Researcher: The target is the glutathione-specific gamma-glutamylcyclotransferase of an Alphaproteobacteria bacterium.
Target sequence, possibly one domain of the protein: MLLKVRPESSPLRSPGDELRSLNSTGPVKRFDGPFTPLEDAERNASLQRFLDEMPPGDQWIIAYGSLMWDREAFPYRDTASALVYGFHRRFCIWTVLARGTPEMPGLSLGLEPGGSCRGLALRIDRGRVLEAFDKVWRREMYTACYEPRWVTACLKDRTIAAVVFVARRDHIQYAGGLSPQTIALHIARAHGRRGSCRDYLADTLENLNALGVRDRKLERLLELVDSQSHNPTTIKAGN
Starting binder, a 67-residue minibinder: SSREFDRLLARFDATLREYRRARRAGDGERALALRNELMLMIFRLAFRYGDDPDQARRIKRAYNRFV

Backbone model:
Amino acid sequence: MLLKVRPESSPLRSPGDELRSLNSTGPVKRFDGPFTPLEDAERNASLQRFLDEMPPGDQWIIAYGSLMWDREAFPYRDTASALVYGFHRRFCIWTVLARGTPEMPGLSLGLEPGGSCRGLALRIDRGRVLEAFDKVWRREMYTACYEPRWVTACLKDRTIAAVVFVARRDHIQYAGGLSPQTIALHIARAHGRRGSCRDYLADTLENLNALGVRDRKLERLLELVDSQSHNPTTIKAGN
Amino acid sequence: SSREFDRLLARFDATLREYRRARRAGDGERALALRNELMLMIFRLAFRYGDDPDQARRIKRAYNRFV
Repeated sequence: MLLKVRPESSPLRSPGDELRSLNSTGPVKRFDGPFTPLEDAERNASLQRFLDEMPPGDQWIIAYGSLMWDREAFPYRDTASALVYGFHRRFCIWTVLARGTPEMPGLSLGLEPGGSCRGLALRIDRGRVLEAFDKVWRREMYTACYEPRWVTACLKDRTIAAVVFVARRDHIQYAGGLSPQTIALHIARAHGRRGSCRDYLADTLENLNALGVRDRKLERLLELVDSQSHNPTTIKAGN
Repeated sequence: SSREFDRLLARFDATLREYRRARRAGDGERALALRNELMLMIFRLAFRYGDDPDQARRIKRAYNRFV
């Protein structure tokens, strides 16, 4: 049975969109650190490689986080629950505008090597692949904190080739090796222009539950987050 | 202020030296923690001081030494 994820009506922005706005206010080139957008030529070269490599027919994109519910007019035909082997979901990408601030950064989801990940496969008609891939490359390759990969994903009755965006572990935004307690602290405290980081975690769990997916690690993480929020005057960042 | 910027950048440089020592010693857990700390310092510097062209240039050089 194909699962339909309700289209997101809100515009979705990459973690770096608001940093780009801040960095573009002067007449001379400003600091262009880890949140500086990729040049269009670099993004387009990455996209072109995947267009050249893609198999015949309709294409698939794997959503494992906010793309499951928060999509800008993204063209898709239908959706299905999908299992991706070789990668697991984790809060491992620093974000400082949408779901946090530089003083208290939030975290966003990425895929890391190992294990498996169940998410949502988005099917794209062959004739709309360029449009769909261009939108998702602009969204996910904004600072190049993610990189595209071909994966095999298992649907209920068959396997497919699909594109998924995984965390670049050599990127400055990569937040590897954080303890669950440290991740929970940032999620509990971080607020940005799209709301709290806690709401992002809760929305992820709600959408996974709607797919029939039980993510026990994220459930435990939300429990840790809420235990810290019950007594906010006693929660201290990195003393 | 320009004095606060200088102090924060000096603290970044000191933390970067600790990071390099942890890397050389093979202390991967400590090195990863220091890497995350250095990243948070760059976030703060970029948002607080990134509007000034001279300070932005110094932040970029510090970032480039880190990566």
The structures and the verdicts on binding are all computed; no measured affinity stands behind any of them.

Researcher: Assume R35->K and F47->D were introduced together. Is binding to the target predicted to drop?

Modeller: No, it's predicted to rise, so this variant becomes the current lead. Both positions are in the binder's helix 2. R35 hydrogen-bonds to the backbone of the target's H171 and Y174; K35 keeps the H171 bond and packs against I172. F47 rests on the target's P102, whereas D47 sits against E103. Lysine preserves the positive charge at 35, but an acid beside E103 isn't an obvious benefit. The contacts don't explain the gain, and the two replacements can't be separated.

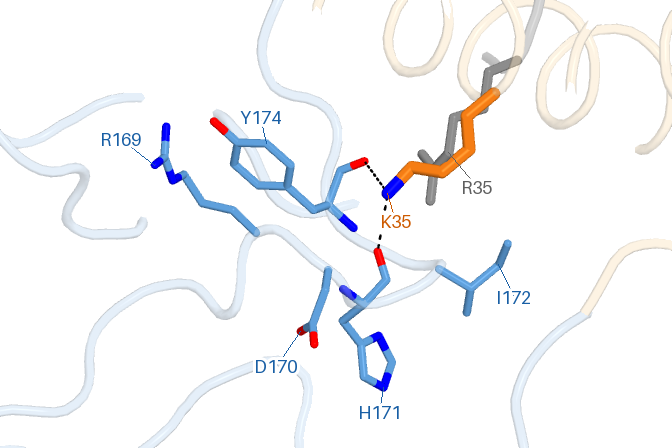
Close-up of R35->K near the target's R169, D170, H171, I172 and Y174, with the old side chain gray, the new one orange and the target's residues blue. Each close-up shows one of several predicted models, with close polar atoms joined by dashes; the text counts only contacts that most of the models share.

Researcher: Next, L32->A with A56->T. Does the pair leave binding intact?

Modeller: No, it is predicted to impair binding, and the current lead stays. L32, in helix 2, packs against the target's Y174 and G176. A56, in helix 3, only grazes R30 and F31. The model settles on no reliable placement for the variant, so its new contacts can't be read. One inference is that alanine is too small to replace leucine's greasy surface at 32, though T56 may share the blame.

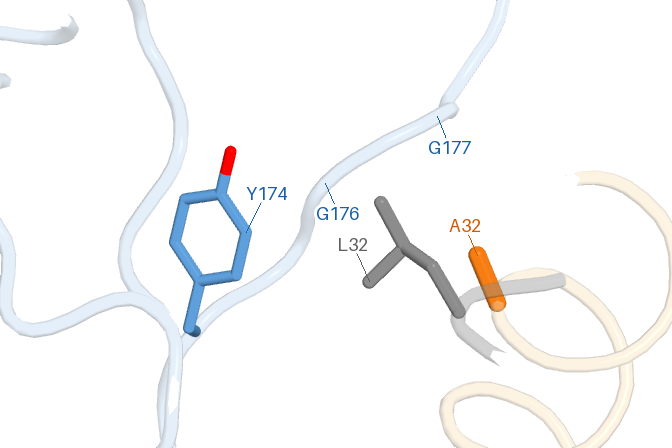
Close-up of L32->A, with the target's Y174, G176 and G177.

Researcher: If N36->S and K60->V were made, would you call the result a stronger or weaker binder?

Modeller: Weaker, by prediction; the lead is unchanged. In helix 2, N36 hydrogen-bonds to the backbone of the target's G176 and packs on L178. S36 still manages a bond to the backbone of G177 and touches G177 and L178. In helix 3, K60 lies against the target's F31, while V60 has no lasting contact. Elsewhere K35 gains a bond to the backbone of R169, and L40 reaches L178 and H186. The loss at F31 may outweigh these gains, since valine is shorter than lysine and uncharged.

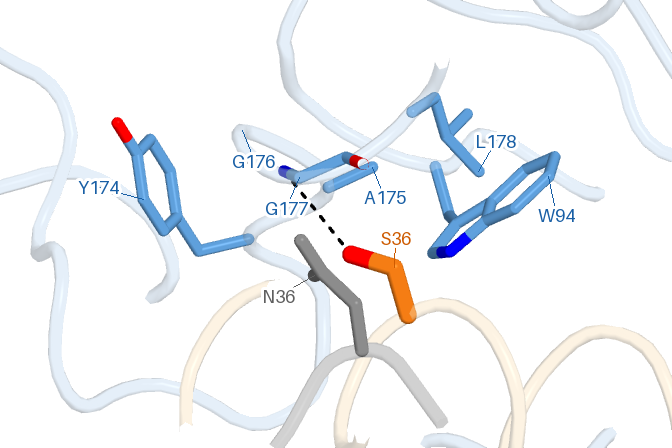
Close-up of N36->S, with the target's W94, Y174, A175, G176, G177 and L178.

Researcher: Evaluate the effect of T15->I plus E29->D on the affinity of the binder for the target.

Modeller: No discernible effect on predicted affinity, so the current lead remains. T15 is in helix 1 and E29 in helix 2, and neither has a steady contact with the target before or after the change. That fits the flat result.

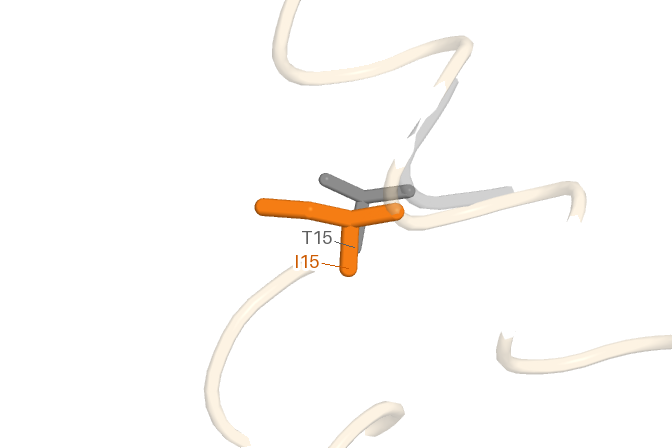
Close-up of T15->I, with no target residue close enough to be drawn.

Researcher: Would you keep the L32->I, A46->P variant or drop it?

Modeller: Drop it; predicted binding suffers. Both residues are in helix 2. I32 keeps L32's contact with the target's G176 but loses Y174. A46 packs on F31, while P46 just brushes R30. N36 gains a hydrogen bond to W94 and F43 gains P34, but K35 loses its bond to the H171 backbone and I42 leaves F31. The losses probably count for more, though the pair doesn't show which replacement causes them.

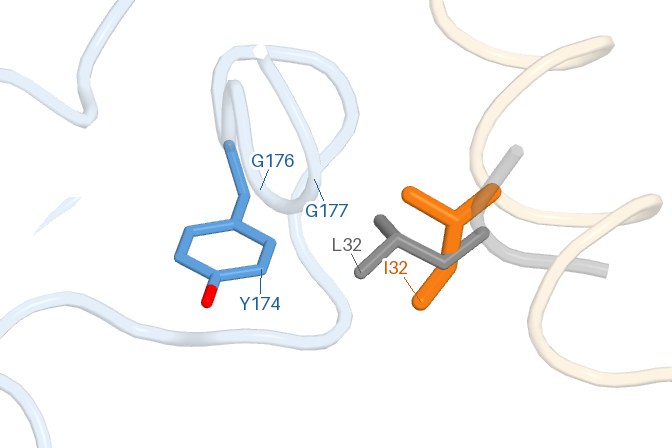
Close-up of L32->I, with the target's Y174, G176 and G177.

Researcher: Does the N36->F, K60->R variant still hold onto the target as well as before?

Modeller: Yes, just as well by prediction, but no better, so the lead is kept. It gets there in a different pose. F36 gives up N36's polar bond to the G176 backbone and packs on the target's W94 and P105. R60 leaves F31 for F35, P37 and E39, forming a salt bridge with E39 and hydrogen bonds to the backbone of T36 and P37. The new contacts seem to offset the lost ones.

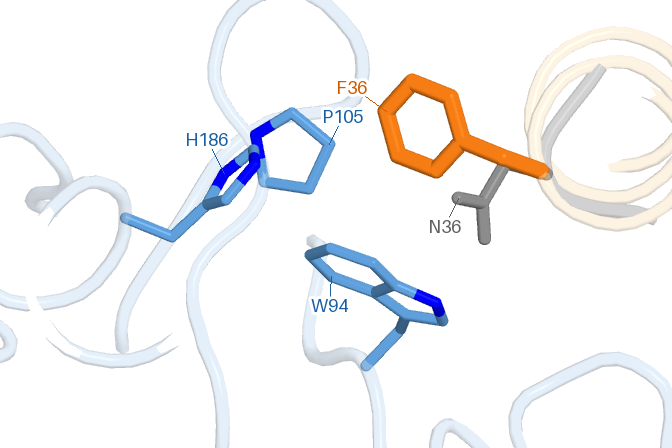
Close-up of N36->F, with the target's W94, P105 and H186 and the old binder laid onto the new pose.

Researcher: Assume D47->H and A56->Y were introduced. Is binding predicted to drop?

Modeller: Yes, predicted to drop; the current lead stands. H47 packs on the target's P102 where D47 sat against E103, and Y56 packs on F31, which A56 merely skims. The pose shifts as well. N36 gains a hydrogen bond to W94 and F43 touches P34, but K35 loses its bond to the H171 backbone and K60 loses F31. More aromatic surface at 56 evidently doesn't make up for that, if the lost contacts are the cause.

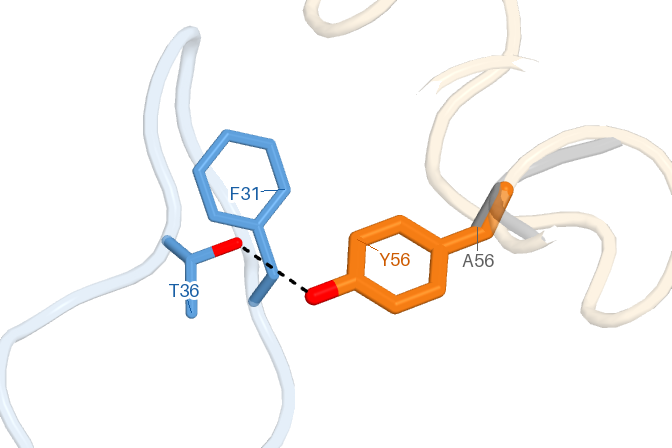
Close-up of A56->Y, with the target's F31 and T36 and the old binder laid onto the new pose.

Researcher: Does G50->W with D52->E leave binding intact?

Modeller: No, it is predicted to impair binding, so the lead carries on. Both residues are in the loop between helices 2 and 3. The backbone of G50 hydrogen-bonds with the backbone of the target's F31; D52 has no steady contact. With the changes, the model gives no dependable placement. Tryptophan's bulk may not fit where glycine has no side chain at all.

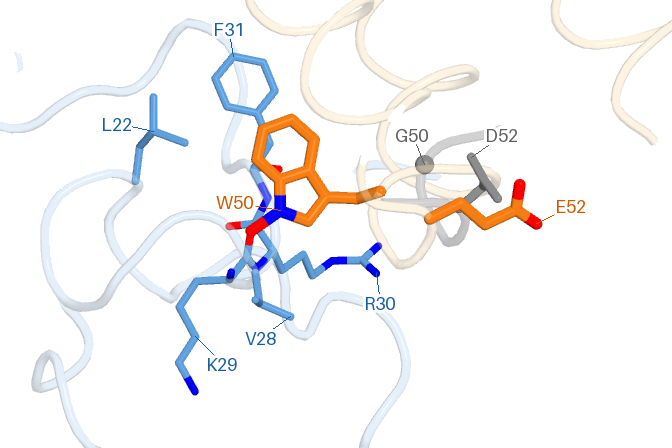
Close-up of G50->W and D52->E, with the target's L22, V28, K29, R30 and F31.

Researcher: If K35->E and L40->I were made, would the result be a stronger or weaker binder?

Modeller: Much weaker, by prediction, and the lead holds. In helix 2, K35 hydrogen-bonds to the H171 backbone and packs on I172, while L40 packs on the target's W94. No trustworthy pose emerges for E35 or I40. Reversing the charge at 35 is a likely culprit, because glutamate can't stand in for a positively charged lysine. The change at 40 can't be cleared, however.

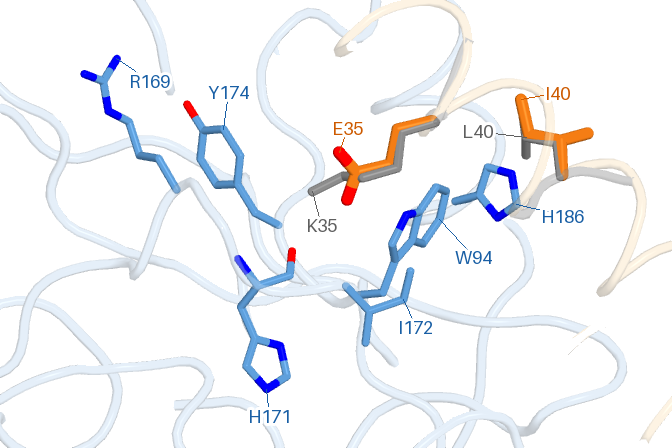
Close-up of K35->E and L40->I, with the target's W94, R169, H171, I172, Y174 and H186 and the variant laid onto the earlier design's pose.

Researcher: Evaluate the effect of K60->V and F66->Y on affinity.

Modeller: Predicted affinity decreases sharply, and the lead is unchanged. Both positions are in helix 3, where K60 packs on the target's F31 and F66 on I172. The modelled interface is too uncertain to say what V60 or Y66 touches. V60 now appears in two weaker variants, each with a different partner, so losing lysine's length and charge is a reasonable suspect.

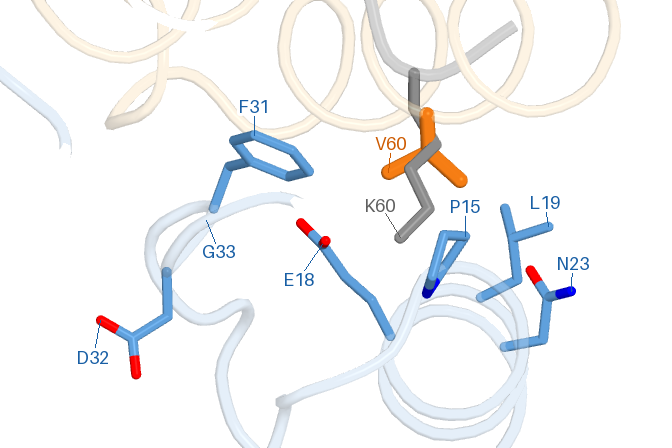
Close-up of K60->V, with the target's P15, E18, L19, N23, F31, D32 and G33.

Researcher: Would you keep G50->E with K60->R, or drop it?

Modeller: Drop it; binding is predicted to suffer. R60 packs on the target's F31 just as K60 does. E50, by contrast, has no steady contact, so glycine's backbone bond with F31 is gone. That points towards position 50 as the source of the loss, though it isn't proof.

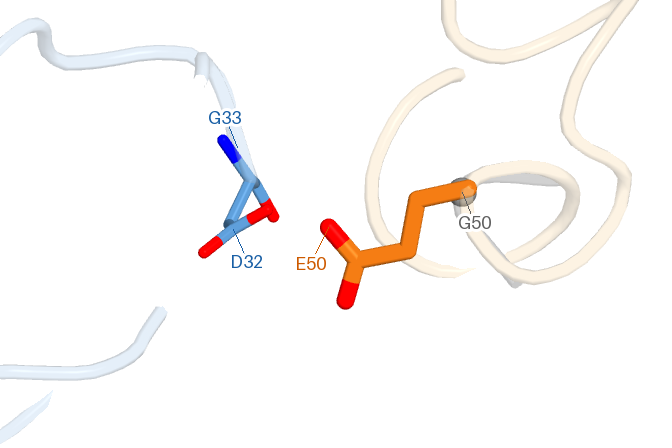
Close-up of G50->E, with the target's D32 and G33 and the old binder laid onto the new pose.

Researcher: Does the G50->Q, A56->Y variant hold onto the target as well as before?

Modeller: No, it is predicted to hold on less well, so the lead stays put. G50 again starts with its backbone bond to F31, and A56 with light touches on R30 and F31. The new placement is unreliable. Tryptophan, glutamate and glutamine at 50 all come with weaker predicted binding, and all are far larger than glycine, so size is the simplest inference.

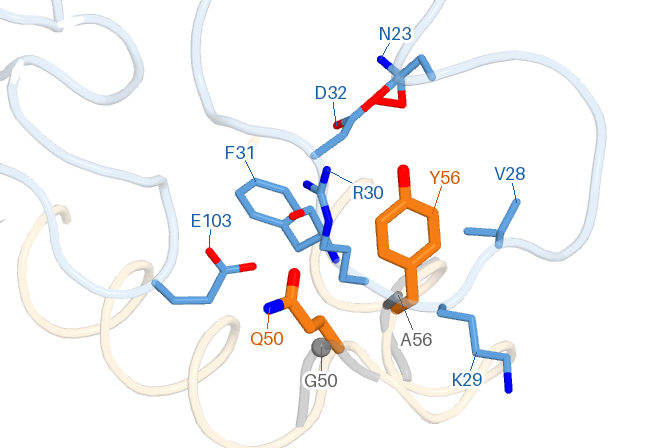
Close-up of G50->Q and A56->Y, with the target's N23, V28, K29, R30, F31, D32 and E103 and the variant laid onto the earlier design's pose.

Researcher: Assume D51->N and Y63->R were introduced. Is binding predicted to drop?

Modeller: Yes, predicted to drop, and the lead survives. In the loop, D51 skims the target's R30, and N51 forms a hydrogen bond to it. In helix 3, Y63 packs on F31, P34 and I172 and hydrogen-bonds to the P34 backbone. R63 keeps F31 and P34 and bonds to the G33 backbone, but loses I172. F43 gains P34 while I42 loses F31. Arginine has no aromatic ring to offer this greasy patch, which may be the cost.

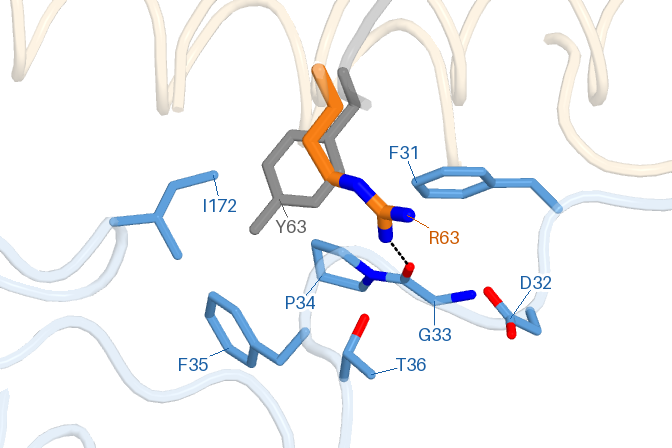
Close-up of Y63->R, with the target's F31, D32, G33, P34, F35, T36 and I172.

Researcher: Does M39->S with A46->G leave binding intact?

Modeller: Yes, and it is predicted to improve it by a large margin, so this variant becomes the current lead. Both are in helix 2. M39 only packs on the target's I172; S39 packs there and also hydrogen-bonds to its backbone. A46 packs on F31, while G46 just grazes K29 and F31. The pose shifts: N36 now bonds to and packs on W94, and L40 reaches P105, while L32 loses Y174, N36 loses L178 and F43 loses P105. Serine's polarity may help at 39, but the two replacements aren't separated.

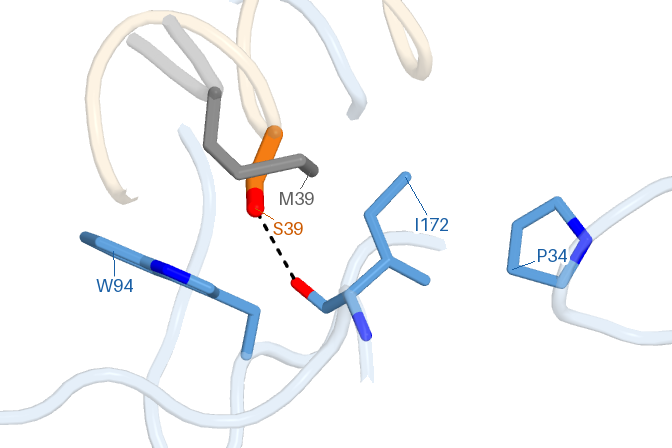
Close-up of M39->S, with the target's P34, W94 and I172.

Researcher: If K35->F and G46->W were made on that lead, stronger or weaker?

Modeller: Much weaker, by prediction; the lead stays. K35 now packs on the target's D170 and hydrogen-bonds to the backbone of H171 and Y174, and G46 lightly touches K29 and F31. The variant's own contacts can't be read with confidence. Phenylalanine has neither the charge nor the hydrogen-bonding ability of lysine, a plausible reason, but W46's bulk could matter too.

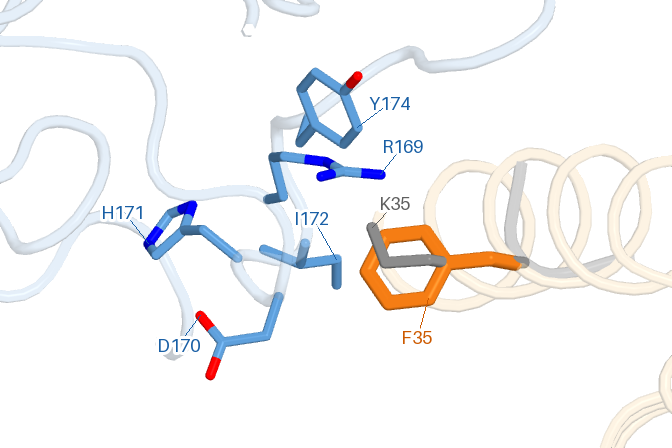
Close-up of K35->F, with the target's R169, D170, H171, I172 and Y174 and the variant laid onto the earlier design's pose.

Researcher: Evaluate the effect of L40->A and K60->I on affinity.

Modeller: Predicted affinity falls steeply, and the current lead is retained. L40 packs on the target's W94 and P105, and K60 on F31. The model can't place the altered interface convincingly. Alanine has much less greasy surface than leucine to set against W94, which may explain part of the fall; I60 may explain the rest.

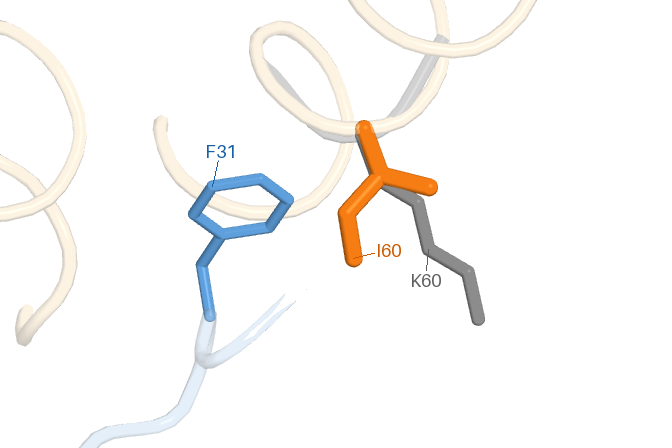
Close-up of K60->I, with the target's F31 and the variant laid onto the earlier design's pose.

Researcher: Which design is best overall?

Modeller: The one carrying R35->K, F47->D, M39->S and A46->G, predicted to bind far more strongly than the start.
Final binder sequence: SSREFDRLLARFDATLREYRRARRAGDGERALALKNELSLMIFRLGDRYGDDPDQARRIKRAYNRFV

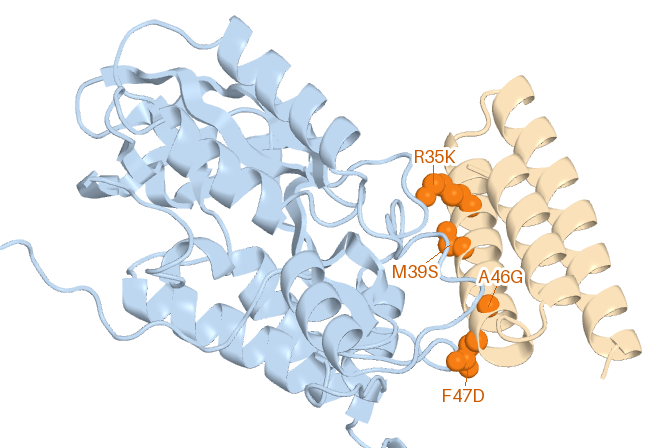
The whole final complex, with the target pale blue, the binder pale orange and the side chains that differ from the start as orange spheres.

Researcher: So what does this target want from a binder?

Modeller: The predictions favor a helix 2 that mixes greasy and polar side chains. Position 35 wants a positive charge, with lysine serving the loop around H171; acidic and aromatic replacements there both come with steep predicted losses. Leucine looks best kept at 32, near G176, and at 40, against W94 and P105, though every test of either came paired. F43 adds greasy contact with P34, F35 and W94. Serine at 39 and glycine at 46 are favored as a pair. Position 36 tolerates some change: asparagine bonds to W94 in the final model, and phenylalanine held level alongside R60.

In the final model, D47 forms a salt bridge with the target's K29, and R48 one with E103. The loop wants glycine at 50, where every larger side chain tried came with weaker predicted binding. In helix 3, a long, positively charged side chain suits 60, beside F31, better than valine or isoleucine, and an aromatic one suits 63, near F31, P34 and I172. Avoid bulk at 50, lost charge at 35 and short greasy side chains at 60, remembering that shared edits leave some of the blame unsettled.